# Nanobody replacements against a flagellar gene repressor

The starting design is a 124-residue nanobody modelled against a Phyllobacteriaceae DNA-binding repressor of flagellar, motility and chemotaxis genes, possibly a single domain of it.

Starting design: QVQLVESGGGLVQPGGSLRLSCAASGFTVSTARMGWFRQDPGKEREFVAALAGPTGFTAYADSVKGRFTISRDNAKNTLYLQMNNPKPEDTAVYYCARATGGGDIRDPSAMDYWGQGTQVTVSS

Target: MNAPLNHPLPLLDLDVLRTFVAIAETGSFTTAANAVFRTPSAVSMQIKKLEDILGRSVFARDARSVTLTTDGEMLLGYARRLLSINREVVSKFIIPDIVGVVRLGSPDDYGERVLHMS

Folding the sequences together gives this model.
């Protein structure tokens, strides 16, 4: 009798994967927190949640430096691909800077642009 | 051979703008872990801005946040630092740097290759 898996696989949060990649690429939880506009404690909590979902550690317990585990190195490859697909999908619907076309939202455009696409 | 060549330094007035360039050869900027650092005479190099990895995460020193912007042009293999609204305190030699290891991109000791530097002077 071929019994299927009875537990649906968890969905990974792309925001959490982005934080994971930021830590790996910047080399620091603190620098990654700066890069993703979160506090270091929020970043640490995101990683703990990720590891709880996976049932595996993705960073080594070495408090002296950021070191990926073997599972973390595997995840990094997939996380980059998932984030790239997300960026590609969003870019089909939203173009961040359309010169001379449309401006939406707040009259204060300090660091913020809202785009119309027809 | 890895090479980093900074350009674009010079004299700028407060409230003006200046763009530094770092032309890279011997590696691909689009996937690299790179940063801008600066040094006053008699002081250690300090972090200014970094841009890291294929995803392109950025980090900034608090003293330049909102005024300076790091970017790269992958077709030209060049890293940039746009300096808007510079202050006299921003006067320094500016260095482009690259890390090949896994250290913190804000840490000068993580950088294993440096350019020769370009002087920026913000007049009063």
């Amino acid at each position: 009798m071929n019994a299927p898996l009875n537990h649906p696989l968890p969905l990974l949060d792309l925001d959490v994967l982005r934080t994971f990649v930021a830590i790996a690429e910047t080399g620091s939880f603190t620098t990654a927190a700066n890069a993703v506009f979160r506090t270091p404690s929020a970043v640490s909590m995101q990683i703990k949640k990720l590891e709880d979902i996976l049932g595996r550690s993705v960073f080594a317990r070495d408090a002296r430096s950021v070191t990926l585990t073997t599972d973390g190195e595997m995840l990094l490859g997939y996380a980059r691909r998932l984030l790239s697909i997300n960026r590609e999908v969003v870019s089909k619907f939203i173009i961040p800077d359309i010169v001379g076309v449309v401006r939406l939202g707040s009259p204060d455009d300090y660091g913020e642009r809202v785009l119309h696409m027809s | 051979q890895v090479q980093l060549v900074e350009s674009g330094g010079g004299l700028v007035q407060p409230g003006g703008s200046l763009r530094l360039s770092c032309a890279a050869s011997g590696f691909t900027v689009s996937t690299a872990r790179m940063g801008w650092f600066r040094q006053d005479p008699g002081k250690e190099r300090e972090f200014v801005a970094a841009l890291a990895g294929p995803t392109g995460f950025t980090a900034y020193a608090d003293s330049v946040k909102g005024r300076f912007t790091i970017s790269r042009d992958n077709a030209k293999n060049t890293l940039y630092l746009q300096m808007n609204n510079p202050k006299p305190e921003d006067t320094a030699v500016y260095y482009c740097a690259r890390a090949t290891g896994g250290g913190d991109i804000r840490d000068p000791s993580a950088m294993d290759y440096w350019g020769q530097g370009t002087q920026v002077t913000v007049s009063s």

Numbering is sequential along each chain and follows no antibody scheme. All structures and effects on binding come from prediction, not from laboratory tests.

The binder sits on a mostly helical surface. In CDR2, Phe57 lies against target Arg18, Val21, Ala22, Glu25, Ala35 and Val36, with binder Ala52, Pro54 and Thr55 making contacts nearby. Arg33 of CDR1 hydrogen-bonds to the target backbone at Glu25 and Thr26. In CDR3, Asp104, Ile105 and Arg106 together cover target Thr26, Ser28 and Thr31.

Each trial modifies the template, meaning the best design so far.

## Trial 1: Pro54→Ser

Binder Pro54 rests on target Arg80. With serine, the design ranks worse. The binder shifts, Ser54 only grazes target Glu25 and Arg80, and binder Ala52 leaves target Thr26. Lost packing probably contributes.

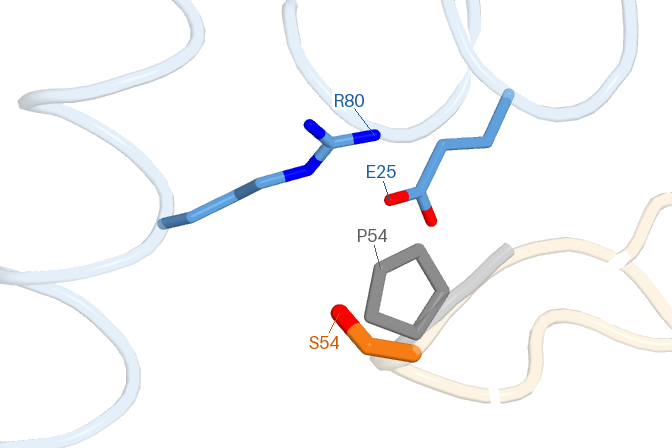
Pro54→Ser near target Glu25 and Arg80, with the old binder laid onto the new pose (old side chain gray, new orange, target residues blue). Dashes in these pictures mark polar contacts in a single prediction; the text follows the consensus of the predictions, so the two can differ.

## Trial 2: Phe57→Leu

Binder Phe57 spans the patch around target Val21, Ala22, Ala35 and Val36. Leucine scores far below the template. No reliable binding mode emerges, which suggests that a smaller, branched side chain cannot substitute for the flat ring.

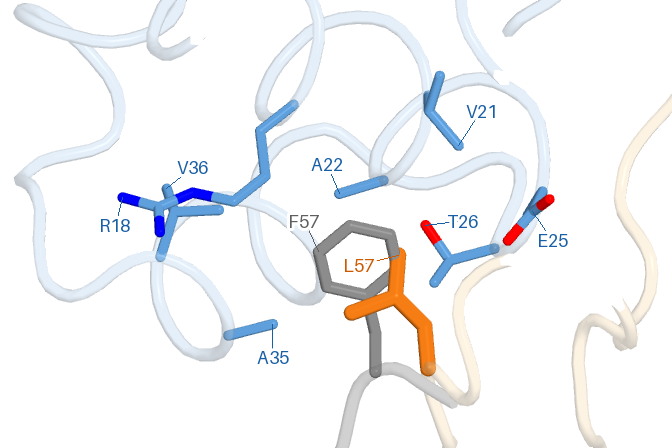
Phe57→Leu with target Arg18, Val21, Ala22, Glu25, Thr26, Ala35 and Val36.

## Trial 3: Phe57→Tyr/Asp104→Tyr

Binder Phe57 covers that same patch, while Asp104 hydrogen-bonds to target Ser28 and Thr31. The pair of tyrosines ranks far lower, and the binder cannot be placed with confidence. A hydroxyl may suit the patch poorly, or CDR3 may miss its hydrogen bonds; the effects are not separable.

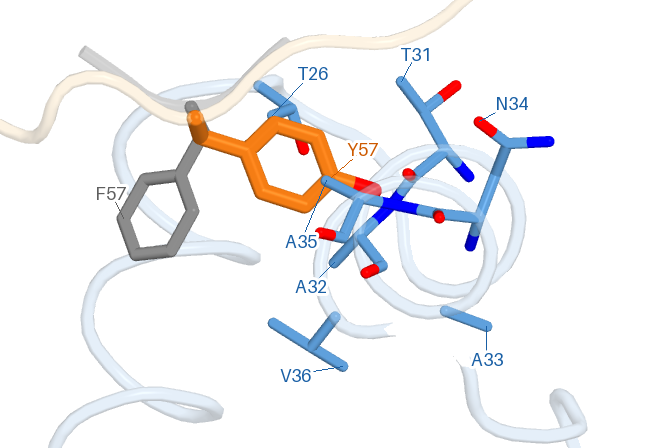
Phe57→Tyr laid onto the template's pose, near target Thr26 and Thr31 through Val36.

## Trial 4: Ala52→Gly

The methyl group of binder Ala52 touches target Thr26. Removing it is computed to be highly unfavorable and leaves the complex uncertain. Glycine plausibly both sacrifices packing and loosens CDR2.

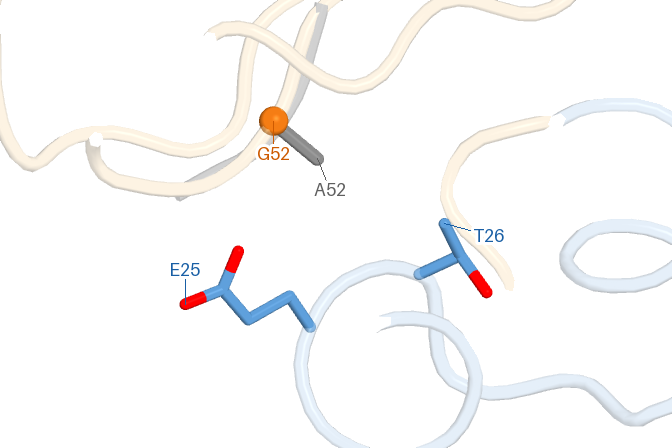
Ala52→Gly laid onto the template's pose, beside target Glu25 and Thr26.

## Trial 5: Thr55→Phe

Binder Thr55 hydrogen-bonds to target Glu25. The phenylalanine variant ranks far better and becomes the template.

The ring lies against target Val21, Arg80, Leu83 and Arg87. As the binder resettles, its Pro54 trades packing on target Arg80 for a backbone hydrogen bond to Arg87, and its Ala52 leaves target Thr26. Burying valine, leucine and the aliphatic stems of the arginines probably outweighs a hydrogen bond that water could also supply.

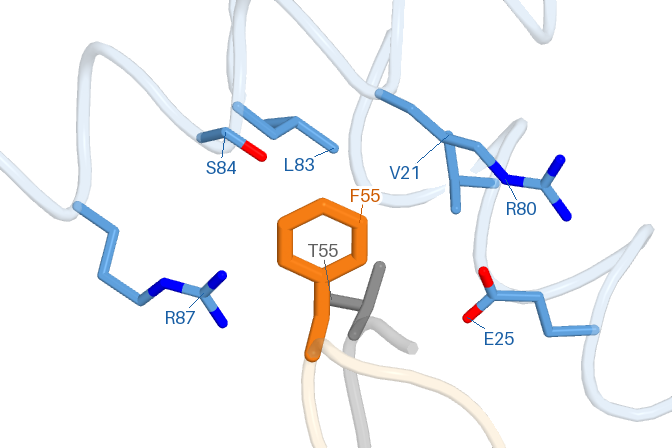
Thr55→Phe among target Val21, Glu25, Arg80, Leu83, Ser84 and Arg87.

## Trial 6: Ala52→Val/Pro54→Phe

Binder Ala52 now rests on target Glu25, and the Pro54 backbone bonds to target Arg87. Together, the replacements are expected to hurt. Both contacts survive in a shifted pose, while binder Phe54 adds packing on target Arg87 and binder Phe55 reaches target Ser84. These contacts do not explain the decline.

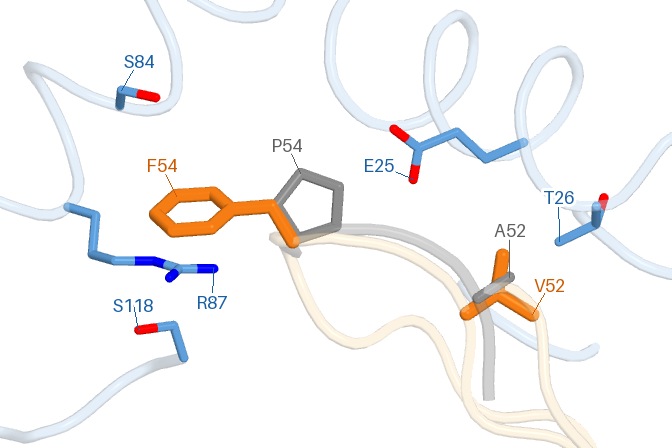
Ala52→Val/Pro54→Phe near target Glu25, Thr26, Ser84 and Arg87.

## Trial 7: Ile105→Asn

Binder Ile105 sits against target Thr26 and Thr31 and bonds to Thr26 backbone to backbone. Asparagine ranks far worse. It keeps the Thr26 contacts and adds a hydrogen bond to the target's Glu25 backbone, but the pose moves and Thr31 packing disappears. Nonpolar coverage of the threonines seems worth more than the added bond.

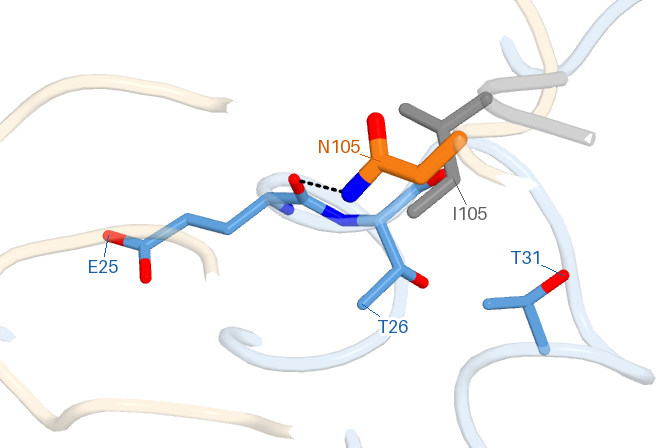
Ile105→Asn beside target Glu25, Thr26 and Thr31.

## Trial 8: Arg33→Ile

Binder Arg33 donates hydrogen bonds to the backbone of target Glu25 and Thr26. Isoleucine scores below the template. It merely leans on Glu25, and in the altered pose binder Asp104 loses its bond to target Ser28. The lack of a side-chain donor is the likely cost.

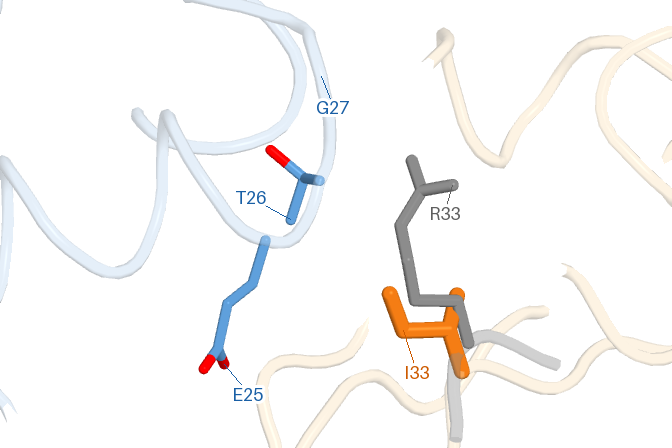
Arg33→Ile with target Glu25, Thr26 and Gly27.

## Trial 9: Thr58→Leu

Binder Thr58 only brushes target Ala35. Leucine is computed to be favorable and is carried forward. Its own contacts, with target Ala35 and Gly111, are marginal, but the binder shifts and its Phe55 gains target Ser84. The benefit may therefore be indirect, through the seating of CDR2.

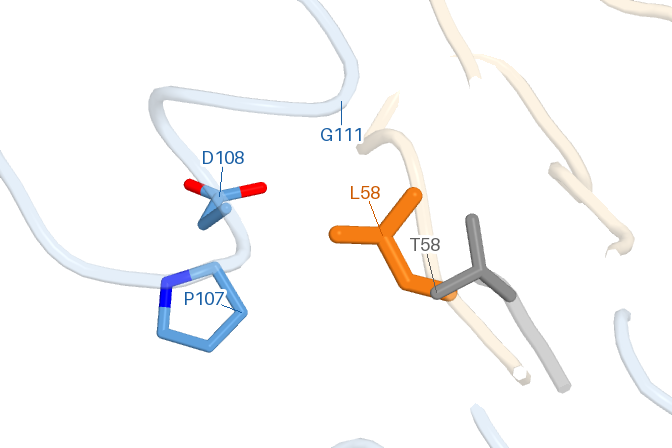
Thr58→Leu with target Pro107, Asp108 and Gly111.

## Trial 10: Phe55→Tyr

Binder Phe55 contacts target Val21, Arg80, Leu83, Ser84 and Arg87. With tyrosine, the design ranks lower. The pose changes, the ring lies on target Arg18 and Leu83, and binder Pro54 loses its bond to target Arg87. The hydroxyl is presumably hard to accommodate where the plain ring fits.

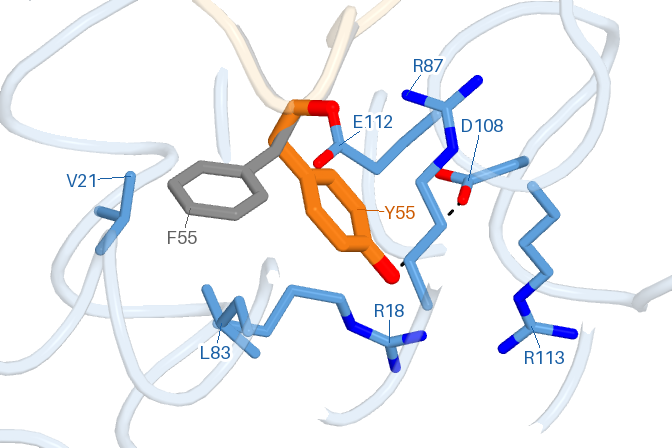
Phe55→Tyr with target residues including Arg18, Val21, Leu83 and Arg87.

## Trial 11: Arg33→Leu

Binder Arg33 bonds to the target backbone at Glu25 and Thr26 and also lies along Glu25. Leucine is expected to hurt. Of these contacts, only the packing remains. The binder also moves, separating its Phe55 from target Ser84 and breaking its Asp104 bond to target Ser28. As with isoleucine, hydrophobic contact appears insufficient here.

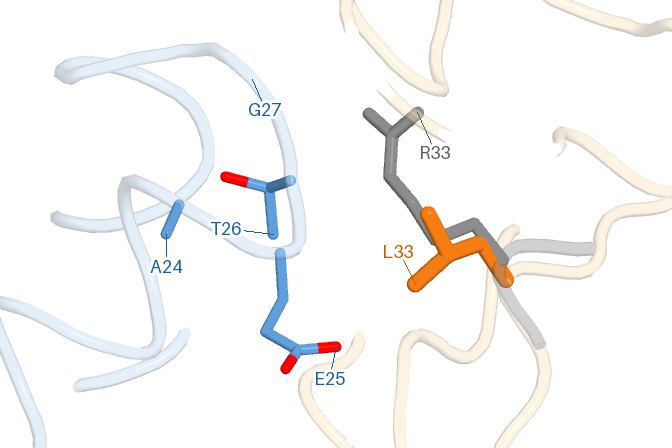
Arg33→Leu beside target Ala24, Glu25, Thr26 and Gly27.

## Trial 12: Gly103→Arg

Binder Gly103 skims target Thr26 and Gly27. Arginine ranks about level, so the template stays. Despite a shift in pose, contact remains just as faint, suggesting that the long side chain finds no partner.

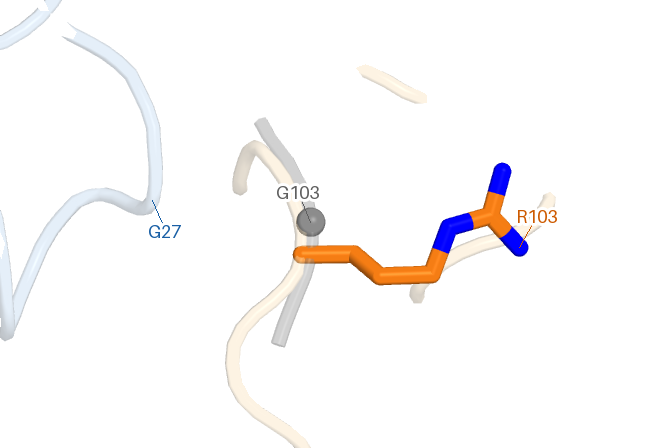
Gly103→Arg near target Gly27.

## Trial 13: Pro54→Asp/Arg106→Ile

Binder Pro54 bonds through its backbone to target Arg87, and binder Arg106 rests on target Thr31. The variant scores above the template, and both replacements are kept.

In the adjusted pose, Asp54 retains the backbone bond and adds a salt bridge to Arg87, whereas Ile106 hardly reaches Thr31. Charge pairing is a plausible source of the gain, although neither replacement is tested alone.

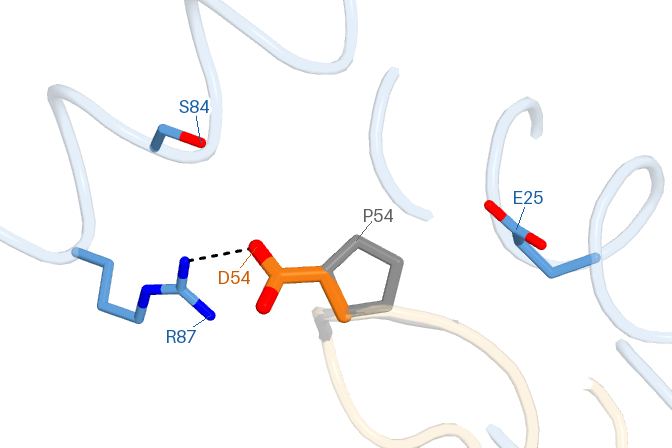
Pro54→Asp with target Glu25, Ser84 and Arg87.

## Trial 14: Arg33→Lys/Ala52→Ser

Binder Arg33 and Ala52 both touch target Glu25, and the arginine bonds to the backbone there and at Thr26. This combination is computed to be strongly unfavorable. Ser52 gains a hydrogen bond to Glu25, but Lys33 makes none of the arginine's bonds, and the shifted binder loses the Asp54 backbone bond to target Arg87. Positive charge alone may not replace the guanidinium group, though serine could share the blame.

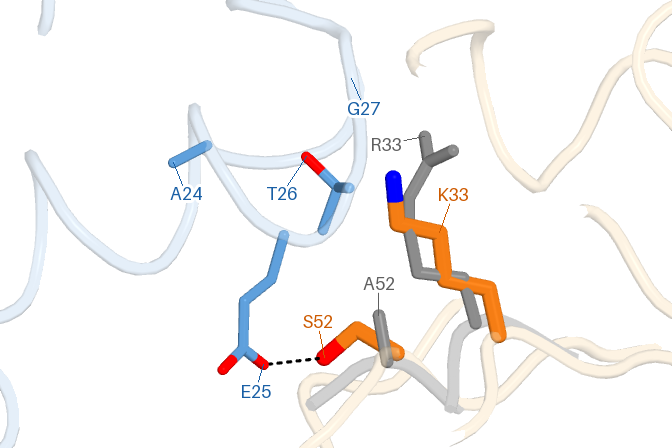
Arg33→Lys/Ala52→Ser near target Ala24, Glu25, Thr26 and Gly27.

## Trial 15: Phe57→Leu/Ala59→Arg

Binder Phe57 covers the patch around target Ala22 and Val36, while binder Ala59 scarcely meets target Thr31. The variant ranks far worse and yields no dependable pose. Given trial 2, losing the ring could suffice, and the arginine's effect is unknown.

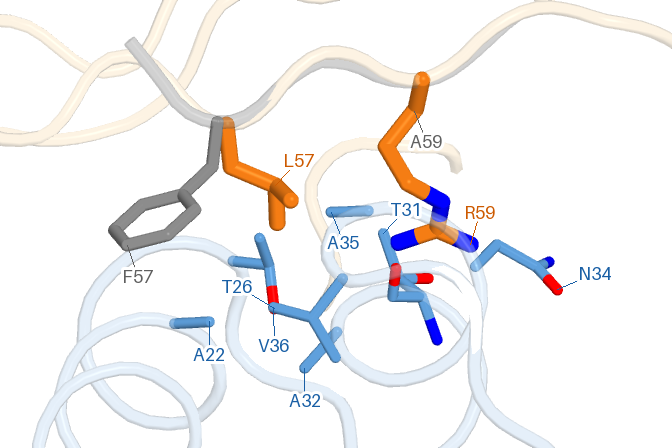
Phe57→Leu/Ala59→Arg laid onto the template's pose, with target residues including Ala22, Thr31, Ala35 and Val36.

## Trial 16: Asp54→Phe/Phe55→Leu

Binder Asp54 pairs with target Arg87, and binder Phe55 spans target Val21, Arg80, Leu83, Ser84 and Arg87. The design ranks lower. After the pose shifts, Phe54 lies on Arg80 and Ser84, while Leu55 packs only against Leu83 and bonds through its backbone to Arg87. The missing salt bridge and reduced coverage from position 55 may both contribute.

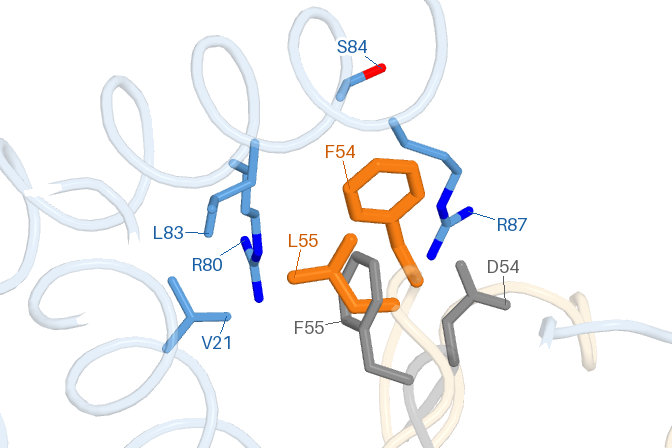
Asp54→Phe/Phe55→Leu among target Val21, Arg80, Leu83, Ser84 and Arg87.

## Trial 17: Phe57→Leu

In the current template, binder Phe57 still contacts target Arg18, Val21, Ala22, Glu25, Ala35 and Val36. Leucine scores far below it, with no trustworthy placement of the binder. The gains elsewhere apparently cannot compensate for losing this ring.

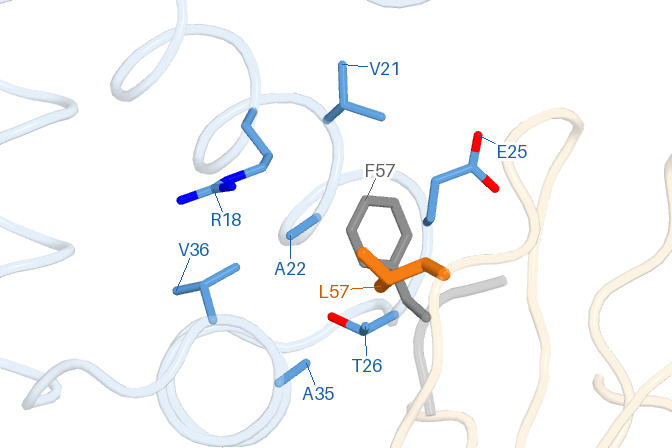
Phe57→Leu amid target Arg18, Val21, Ala22, Glu25, Thr26, Ala35 and Val36.

## Final design: Pro54→Asp/Thr55→Phe/Thr58→Leu/Arg106→Ile

The best design is the template from trial 13. It ranks far better than the start, and its interface is predicted with confidence.

Final sequence: QVQLVESGGGLVQPGGSLRLSCAASGFTVSTARMGWFRQDPGKEREFVAALAGDFGFLAYADSVKGRFTISRDNAKNTLYLQMNNPKPEDTAVYYCARATGGGDIIDPSAMDYWGQGTQVTVSS

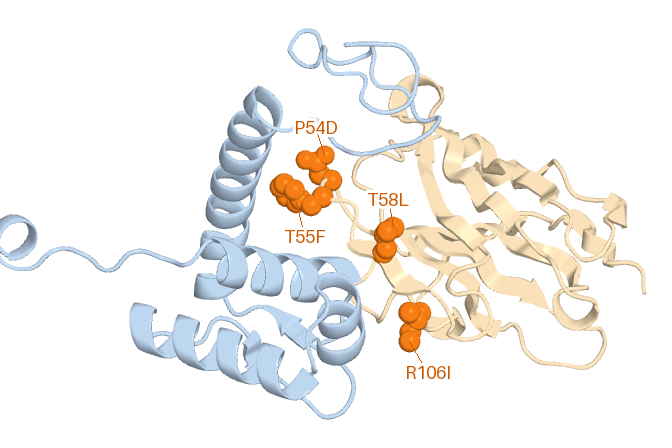
The final complex, with the target pale blue, the binder pale orange and side chains that differ from the start as orange spheres.

## What this target wants from a binder

The predictions favor phenylalanine at binder positions 55 and 57, the first against target Val21 and the helix bearing Leu83, the second on the patch around target Ala22 and Val36. They also favor binder Arg33 for hydrogen bonds to the target backbone, nonpolar Ile105 over target Thr26 and Thr31, and alanine at binder position 52. Binder Asp104 supplies hydrogen bonds to target Ser28 and Thr31, though it is never varied alone.

Binder Leu58 is expected to help, perhaps indirectly. So is the combination of Ile106 with Asp54, whose acid faces target Arg87.

On the binder, the predictions disfavor leucine at 57, tyrosine at 55, glycine at 52, asparagine at 105, and isoleucine or leucine at 33. An added hydrogen bond seems a poor trade when it costs established nonpolar packing.